The starting design is a 123-residue nanobody directed at an antibiotic biosynthesis monooxygenase from Acidisoma. Every structure and binding outcome here is a computed prediction, with nothing measured in the laboratory.

Target sequence: MTKPIDILAVLPLRAGYENDIFAAAMRCALESRKEAGCLMYQPYRSQGDHPKLVFIERWHDESAIAFHENTPHFKAFIAFTEGKLANPPEILRLDEIA

Starting nanobody: QVQLVESGGGLVQAGGSLRLSCAASGRTSDIIKMGWFRQAPGKERESVAAIRLFYGLTHYADSVKGRFTISRDNSKNTVYLQMNSLKPEDTAVYYCAAQTGSGGDGPGEYEYWGQGTQVTVSS

Folding the sequences together gives this model.
């Protein structure tokens, strides 16, 4: 059995796009959670004056992530972010500390 | 607009290694995929390696699997191609390419191209 994959994705946002991006993230999350390989998919906003969009995700394996990246809902979310990010997303693959 | 600048090419003996860099500038936050292509004299340009930047998924041509590694440094908007165990057949101009937006994965989906860097592998 392969170990689940934990991901932290941080998307810094350009000013003025926060609410639209948060709404798009919610739509993407609702569909992503229906994927058989998706174990957890939760968008957050960071606290503070310049909020970031943050996803905490857990996937069954690498093939689940590859499947997700090719879904219409993920592709639609990525297209929606065009021109609205302040910096490239930061993506961390995580190992649980005990 | 996105601009791509390759570096790191050169002359190397067979069995040697080189590391290519591709620095992206401009609207880099919209880049979703970067790749390396190569073109030898008299041959058509071929895909070498690609990386999808959101989750870091990679793909390699069969001819380079196990010898070449594509990687990225998000802090510098830079993608690398580590080329090990080089063969004379790897001699080519290597091009960096980038795709923005949610475009498809089909041929010709790369919108931005670098000027190329020469890699020459002597026997």
């Amino acid at each position: 059995m392969t170990k689940p994959i934990d991901i932290l994705a941080v998307l810094p946002l350009r000013a003025g796009y926060e609410n639209d991006i948060f709404a798009a993230a919610m739509r993407c999350a609702l569909e992503s959670r229906k994927e058989a390989g998706c174990l957890m998919y939760q968008p957050y906003r960071s606290q503070g004056d310049h909020p970031k969009l943050v996803f905490i995700e857990r996937w069954h394996d690498e093939s689940a992530i590859a499947f997700h990246e090719n879904t219409p809902h993920f592709k639609a979310f990525i297209a929606f972010t065009e021109g609205k990010l302040a910096n490239p997303p930061e993506i961390l693959r995580l190992d649980e500390i005990a | 607009q996105v601009q791509l600048v390759e570096s790191g090419g050169g002359l190397v003996q067979a069995g040697g290694s080189l590391r290519l860099s591709c620095a992206a500038s401009g609207r880099t936050s919209d880049i979703i995929k970067m790749g390396w292509f190569r073109q030898a004299p008299g041959k058509e340009r071929e895909s070498v390696a690609a990386i999808r930047l959101f989750y870091g998924l990679t793909h390699y041509a069969d001819s380079v699997k196990g010898r070449f590694t594509i990687s990225r440094d998000n802090s510098k908007n830079t993608v690398y191609l580590q080329m090990n165990s080089l063969k004379p057949e790897d001699t080519a101009v290597y091009y960096c390419a980038a795709q923005t937006g949610s475009g498809g994965d089909g041929p010709g989906e790369y919108e931005y191209w670098g000027q190329g860097t020469q890699v020459t592998v002597s026997s």

Residues are numbered sequentially along each chain, not by an antibody scheme. In the nanobody's CDR2 loop, Phe54 lies against the target's Ala9, Leu11, Phe74, Ile78, Pro89 and Ile91, and Tyr55 reaches in beside it. Nearby, Arg52 forms a salt bridge with target Glu69. CDR1 meets the target around Glu82 and Pro88, while Ser102 of CDR3 rests on target Lys75. Below, changes are always in the nanobody, and the residues they touch are the target's.

In what direction, if any, would p.Leu57Ser move predicted binding, given that this CDR2 leucine rests on the helical residues Ile65 and Ala66?

Result: Upward, by prediction. Ser57 hydrogen-bonds to Glu69, and the nanobody's Ile32 gains contact with Ile78. A small hydroxyl group probably suits this acidic stretch of helix better than a hydrocarbon does. This mutant becomes the working design.

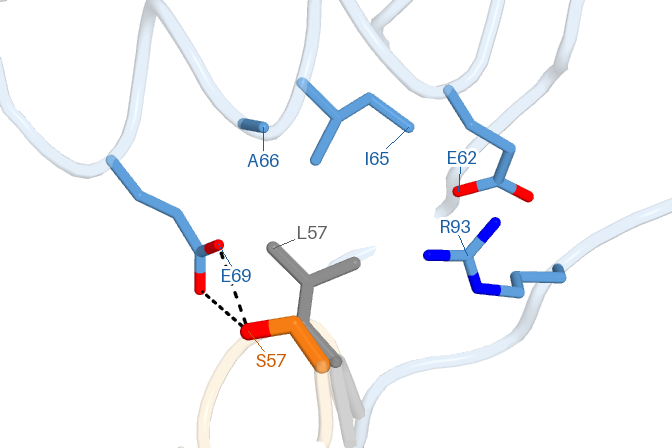
The p.Leu57Ser change near target Glu62, Ile65, Ala66, Glu69 and Arg93, with the old side chain gray, the new one orange and target residues blue. Throughout, dashed lines are the polar contacts of just the one model drawn; some don't hold up in repeat predictions, and the text doesn't count them.

In the working design, Ser102 hydrogen-bonds to Glu82 through its side chain and backbone. Is the nanobody expected to attach better after p.Ser102Val?

Result: No, it is predicted to attach about as before. Val102 lies against Lys75, Ile78 and Ala79, so nonpolar contact seems to make up for the lost hydrogen bonds. The change is not kept.

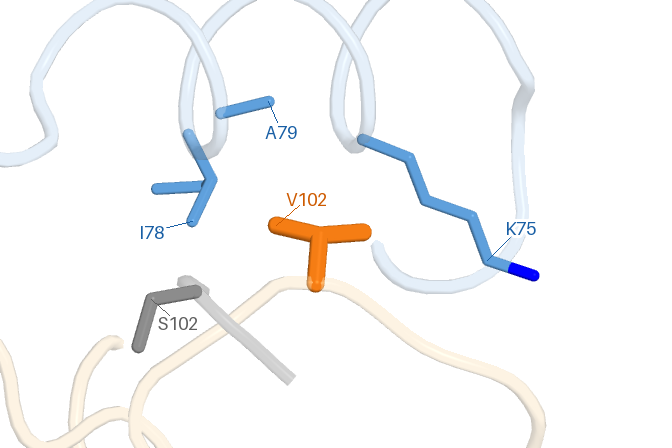
The p.Ser102Val change near target Lys75, Ile78 and Ala79, with the old binder laid onto the new pose.

Arg52 in CDR2 now hydrogen-bonds to Asn70. Would the p.Arg52Ser mutant be expected to bind less well than the working design?

Result: Yes, weaker binding is predicted. The mutant has no reliable placement on the target, so its contacts cannot be read. Serine may be too short to reach Asn70, and it removes a positive charge near an acidic helix. Arg52 stays.

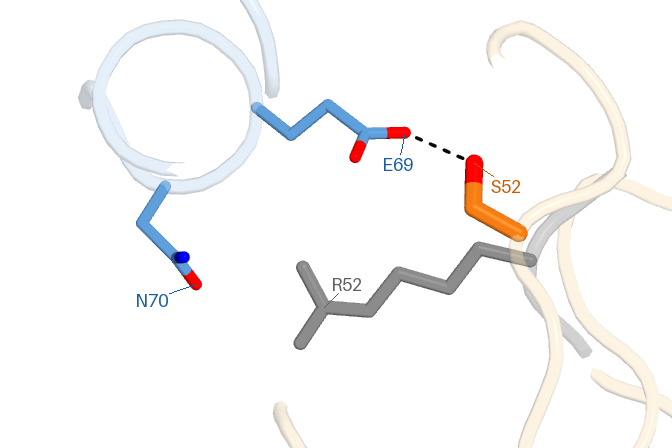
The p.Arg52Ser change with target Glu69 and Asn70.

Is p.Ser57Gly, which removes the side chain that hydrogen-bonds to Glu69, predicted to make a better or a worse binder?

Result: A worse binder, as modelled. Gly57 only grazes Glu69, which suggests that serine contributes through its hydroxyl and not merely by being small. Ser57 stays.

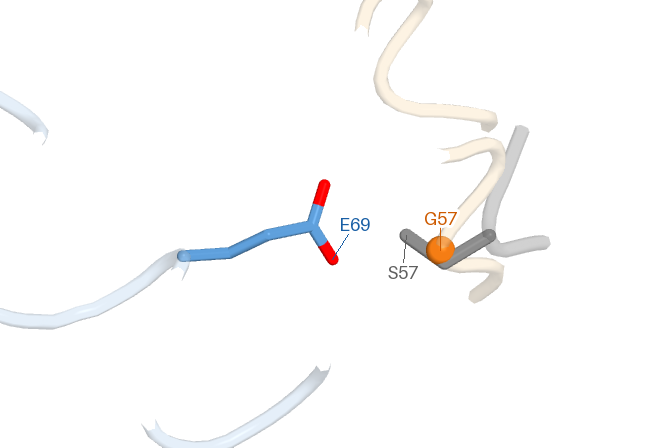
The p.Ser57Gly change beside target Glu69.

Ser57 bonds to Glu69, while in CDR3 Gly101 brushes Glu82 and Ser102 bonds to it. Does p.Ser57Leu + p.Gly101Ser + p.Ser102Gly gain or lose modelled affinity?

Result: It loses predicted affinity. Leu57 rests on Ile65, Ala66 and Glu69, Ser101 hardly meets Glu82, and Gly102 makes no lasting contact. The nanobody's Ser29 also lets go of Leu85 and Asn87. The lost hydrogen bonds are a plausible cause, though the blame cannot be divided among the changes. None is kept.

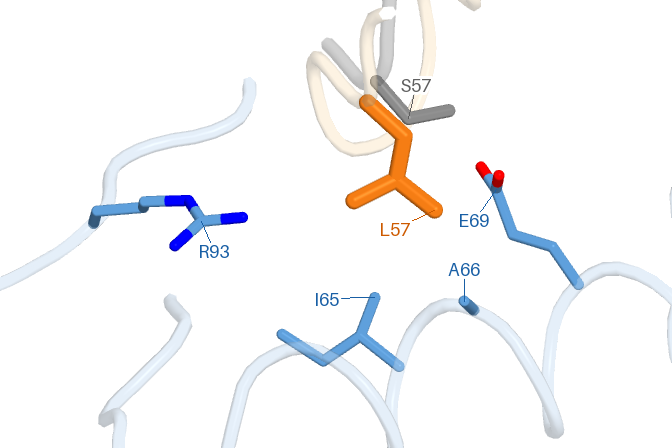
The p.Ser57Leu change with target Ile65, Ala66, Glu69 and Arg93.

Which way, if any, would computed binding move with p.Ser57Ile, another replacement for the serine that bonds to Glu69?

Result: Downward, in the prediction. Ile57 touches Ile65 and Glu69 but cannot offer a side-chain hydrogen bond, and the nanobody's Ser29 no longer leans on Leu85. Like leucine, isoleucine seems a poor substitute for a hydroxyl here. The working design stands.

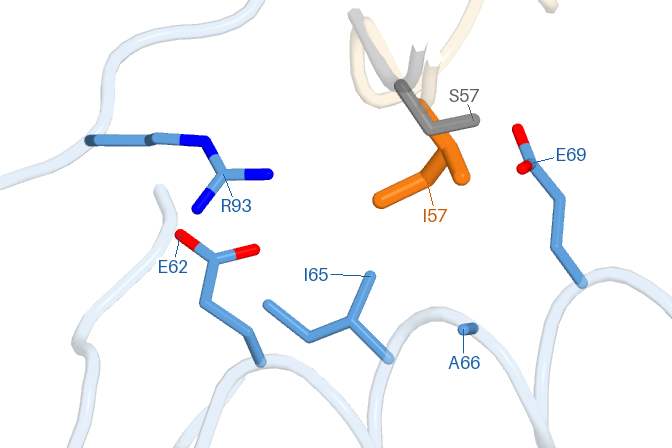
The p.Ser57Ile change with target Glu62, Ile65, Ala66, Glu69 and Arg93.

Tyr55 nestles among Ile7, Glu57, Ile65, His68, Glu69 and Phe74. It hydrogen-bonds to Glu57 and His68, and through its backbone to Arg93. Is the nanobody expected to attach better after p.Tyr55Leu?

Result: No, it is predicted to attach far less well. No dependable pose emerges. Leucine has neither the ring nor the hydroxyl, and probably cannot satisfy this partly polar pocket between helices and strands. Tyr55 stays.

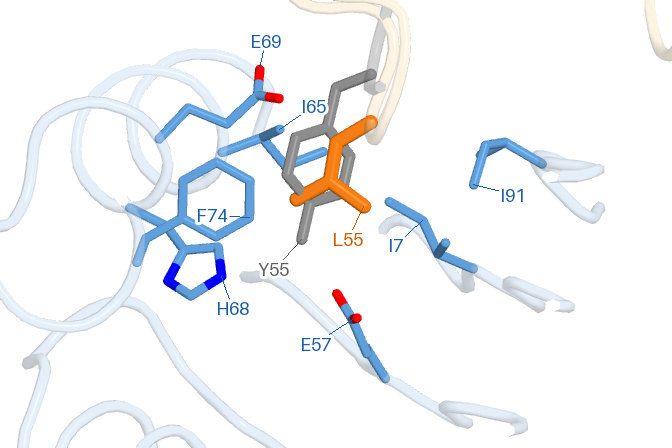
The p.Tyr55Leu change with target Ile7, Glu57, Ile65, His68, Glu69, Phe74 and Ile91.

Would weaker binding be predicted for p.Gly101Ser + p.Ser102Val, where the glycine skims Glu82 and the serine hydrogen-bonds to it?

Result: No, comparable binding is expected. Ser101 still only skims Glu82, and Val102 rests on Lys75. As with valine alone, one kind of contact appears to replace another without net gain. The pair is not adopted.

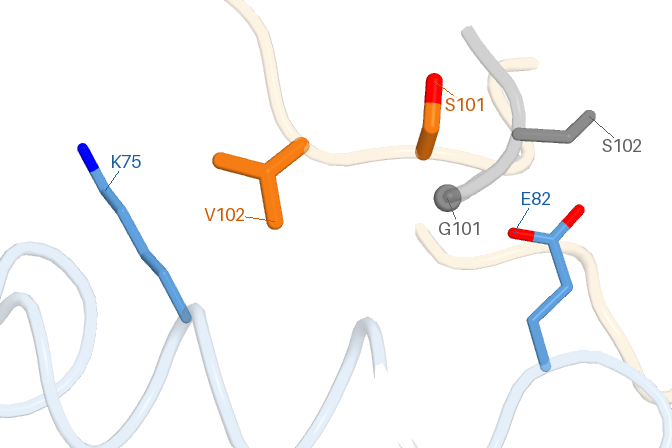
The p.Gly101Ser + p.Ser102Val changes near target Lys75 and Glu82, with the old binder laid onto the new pose.

Thr28 in CDR1 makes only glancing contact with Pro88, in a target loop. Is p.Thr28Trp expected to make a better or a worse binder?

Result: A worse one, by prediction. Trp28 does settle against Pro88, but neighboring Ser29 loses both its packing on Leu85 and its hydrogen bond to that residue's backbone. The bulky ring may gain its own contact at the expense of the loop's fit. Thr28 stays.

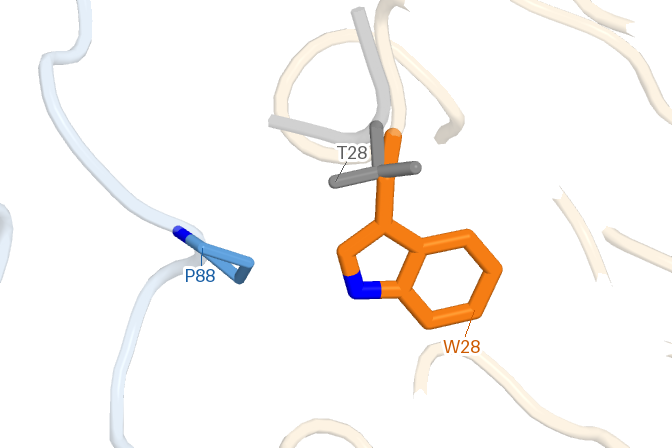
The p.Thr28Trp change beside target Pro88.

Arg52 hydrogen-bonds to Asn70, and Ser57 to Glu69. Does p.Arg52Glu + p.Ser57Ala gain or lose computed affinity against the working design?

Result: It loses a great deal of predicted affinity. The mutant cannot be placed with confidence. Glutamate could be repelled by the acidic helix, and alanine lacks the hydroxyl, but their separate shares are unknown. Neither is kept.

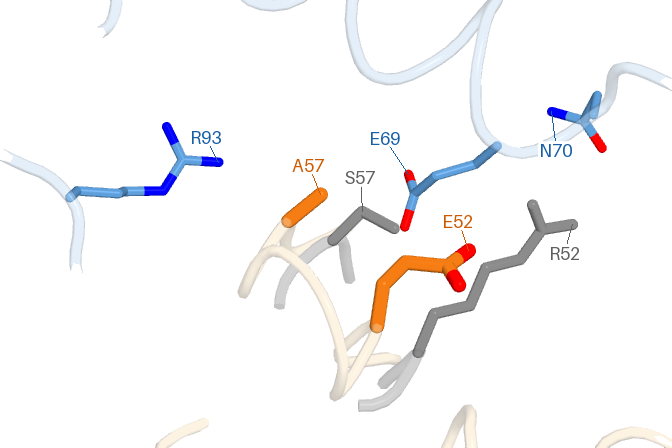
The p.Arg52Glu + p.Ser57Ala changes with target Glu69, Asn70 and Arg93.

Asp30 in CDR1 lies against the like-charged Glu82 and hydrogen-bonds to the backbone of Gly83. In what direction, if any, would p.Asp30Asn move predicted binding?

Result: Downward, as computed. Asn30 touches and hydrogen-bonds to Glu82, but the Gly83 bond goes, the pose shifts, and the nanobody's Ser29 parts from Leu85 and Asn87. Relieving the apparent repulsion seems not to repay the disturbance to CDR1. The change is dropped.

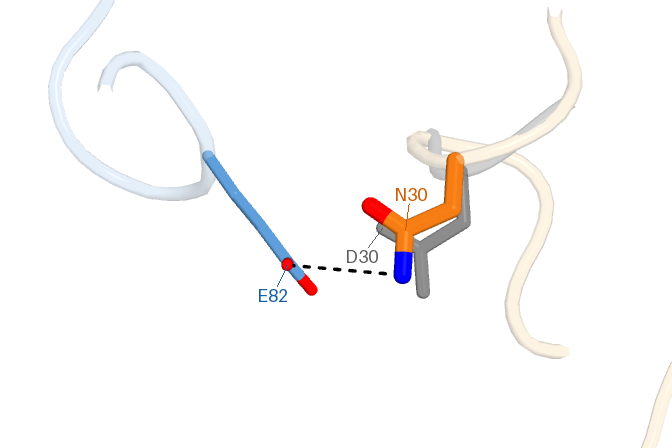
The p.Asp30Asn change near target Glu82, with the old binder laid onto the new pose.

Is the nanobody predicted to attach better after p.Asp30Tyr, which puts a ring in place of the same aspartate beside Glu82 and Gly83?

Result: No, it is expected to attach less well. Tyr30 rests on Gly83 without the hydrogen bond, and Ser29 again loses Leu85 and Asn87. In this pose, aspartate probably helps hold CDR1 against the target. The working design is unchanged.

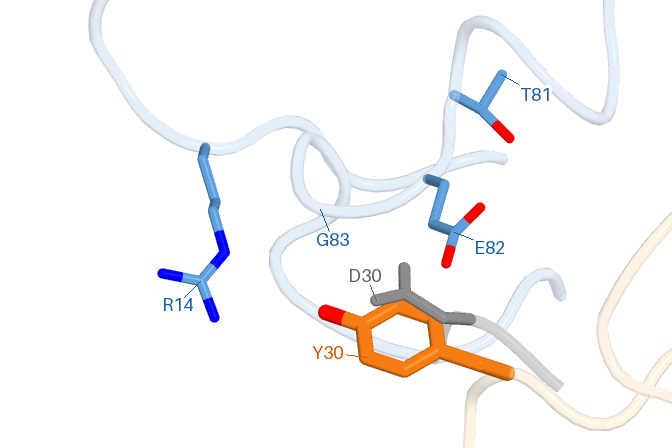
The p.Asp30Tyr change with target Arg14, Thr81, Glu82 and Gly83.

Ile32 in CDR1 rests on Ile78, Gly101 brushes Glu82, and Ser102 bonds to Glu82. Would the p.Ile32Leu + p.Gly101Ser + p.Ser102Val mutant be expected to bind less well?

Result: No, better binding is predicted. The pose shifts: Leu32 lies on Lys75, Ser101 hydrogen-bonds to that lysine, and Val102 meets Glu69 while its backbone bonds to Asn70. The nanobody's Ser29 leaves Leu85 and Asn87 to touch and bond with Glu82, and Arg52 gains a salt bridge to Glu62.

The CDR3 pair made no difference by itself, so Leu32 appears to tip the balance, perhaps by letting the loops settle along the helices. Whether it would help without the pair is untested. All three changes enter the working design.

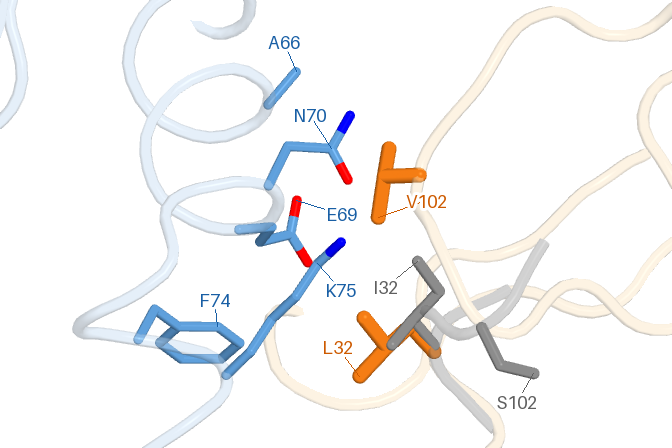
The p.Ile32Leu and p.Ser102Val changes near target Ala66, Glu69, Asn70, Phe74 and Lys75, with the old binder laid onto the new pose.

Lys33 in CDR1 has no persistent contact with the target. Is p.Lys33Gln expected to make a better or a worse binder?

Result: A better binder, by prediction. Gln33 makes no steady contact either. Elsewhere in the nanobody, the Thr100 backbone gains a hydrogen bond to Lys75 and Val102 reaches Ala66, while Arg52 loses its contact with Ala66 and its salt bridges to Glu62 and Glu69. The effect is presumably indirect, and these contacts do not clearly explain it. The change is carried forward.

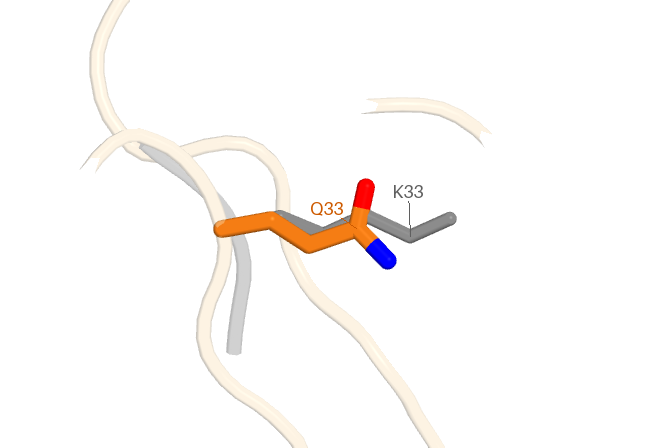
The p.Lys33Gln change, with no target residue close enough to be drawn.

Asp30 now only grazes Ala79, and Gln99 in CDR3 has no lasting target contact. Does p.Asp30Thr + p.Gln99Arg gain or lose modelled affinity?

Result: It gains predicted affinity. Neither new residue holds a steady contact, so the interface offers no explanation, and neither can be credited alone. Asp30 had already left Gly83, which may be why it can now be replaced. Both changes join the working design.

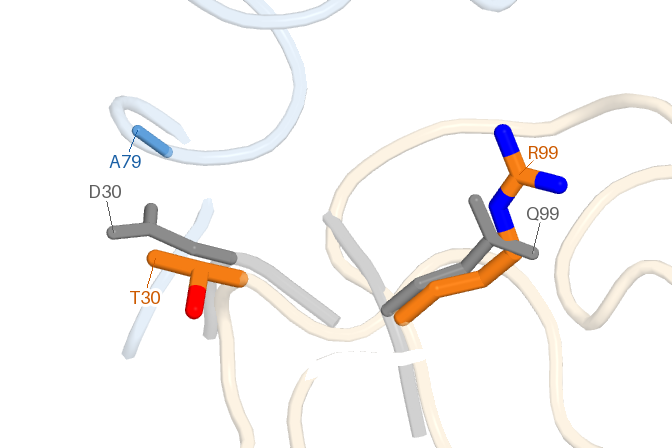
The p.Asp30Thr + p.Gln99Arg changes with target Ala79.

Tyr55 still occupies its pocket, hydrogen-bonding to Glu57, His68 and, by its backbone, Arg93. Which way, if any, would p.Tyr55Phe move predicted binding?

Result: Steeply downward, as modelled. Phe55 keeps the contacts with Ile7, Ile65, His68, Glu69 and Phe74, and the backbone bond to Arg93. It loses touch with Glu57 and no longer bonds to His68. Since only the hydroxyl is removed, those polar partners very likely need it. Tyr55 stays.

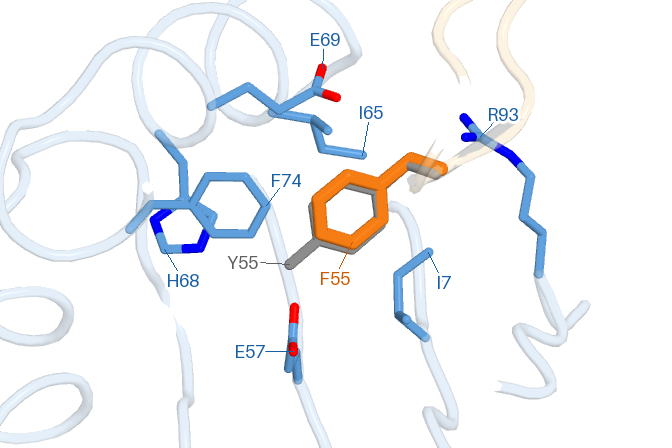
The p.Tyr55Phe change with target Ile7, Glu57, Ile65, His68, Glu69, Phe74 and Arg93.

The best design overall is p.Asp30Thr + p.Ile32Leu + p.Lys33Gln + p.Leu57Ser + p.Gln99Arg + p.Gly101Ser + p.Ser102Val. It is predicted to bind far better than the start, with moderate confidence in its modelled interface.

Final nanobody: QVQLVESGGGLVQAGGSLRLSCAASGRTSTILQMGWFRQAPGKERESVAAIRLFYGSTHYADSVKGRFTISRDNSKNTVYLQMNSLKPEDTAVYYCAARTSVGGDGPGEYEYWGQGTQVTVSS

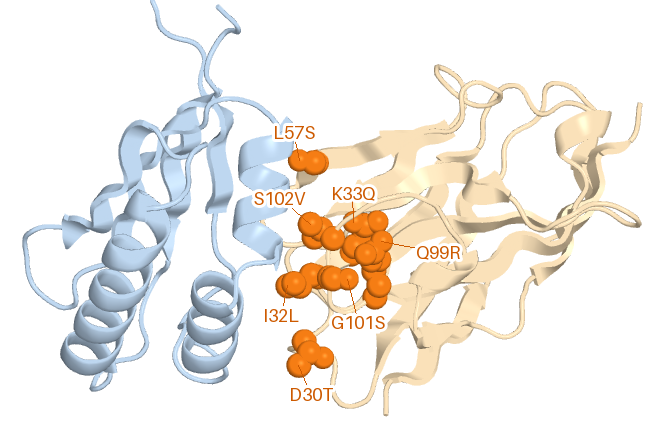
The whole final complex, with the target pale blue, the binder pale orange and side chains that differ from the start as orange spheres.

What does this target want from a binder? The predictions favor an interface centered on CDR2. Position 55 needs tyrosine, with its ring in the pocket and its hydroxyl at target Glu57 and His68. Phe54, though never varied, supplies an aromatic face to target Phe74, Ile78, Pro89 and Ile91. Position 57 favors the small, polar serine, which ends up bonded to target Glu62 and Arg93. Around this core, Leu32 rests on target Lys75 and Ser29 on Glu82, while Val102 lies on Ala66 and Glu69 with its backbone bonded to Asn70. Gln33 and the Thr30 and Arg99 pair are favored without steady contacts of their own.

The predictions argue against leucine or phenylalanine at 55, glycine or bulky hydrocarbons at 57, and tryptophan at 28. They also disfavor replacing Arg52 while it bonds to target Asn70, or Asp30 while it bonds to Gly83. Both contacts are absent from the final design, so those two preferences may depend on the pose.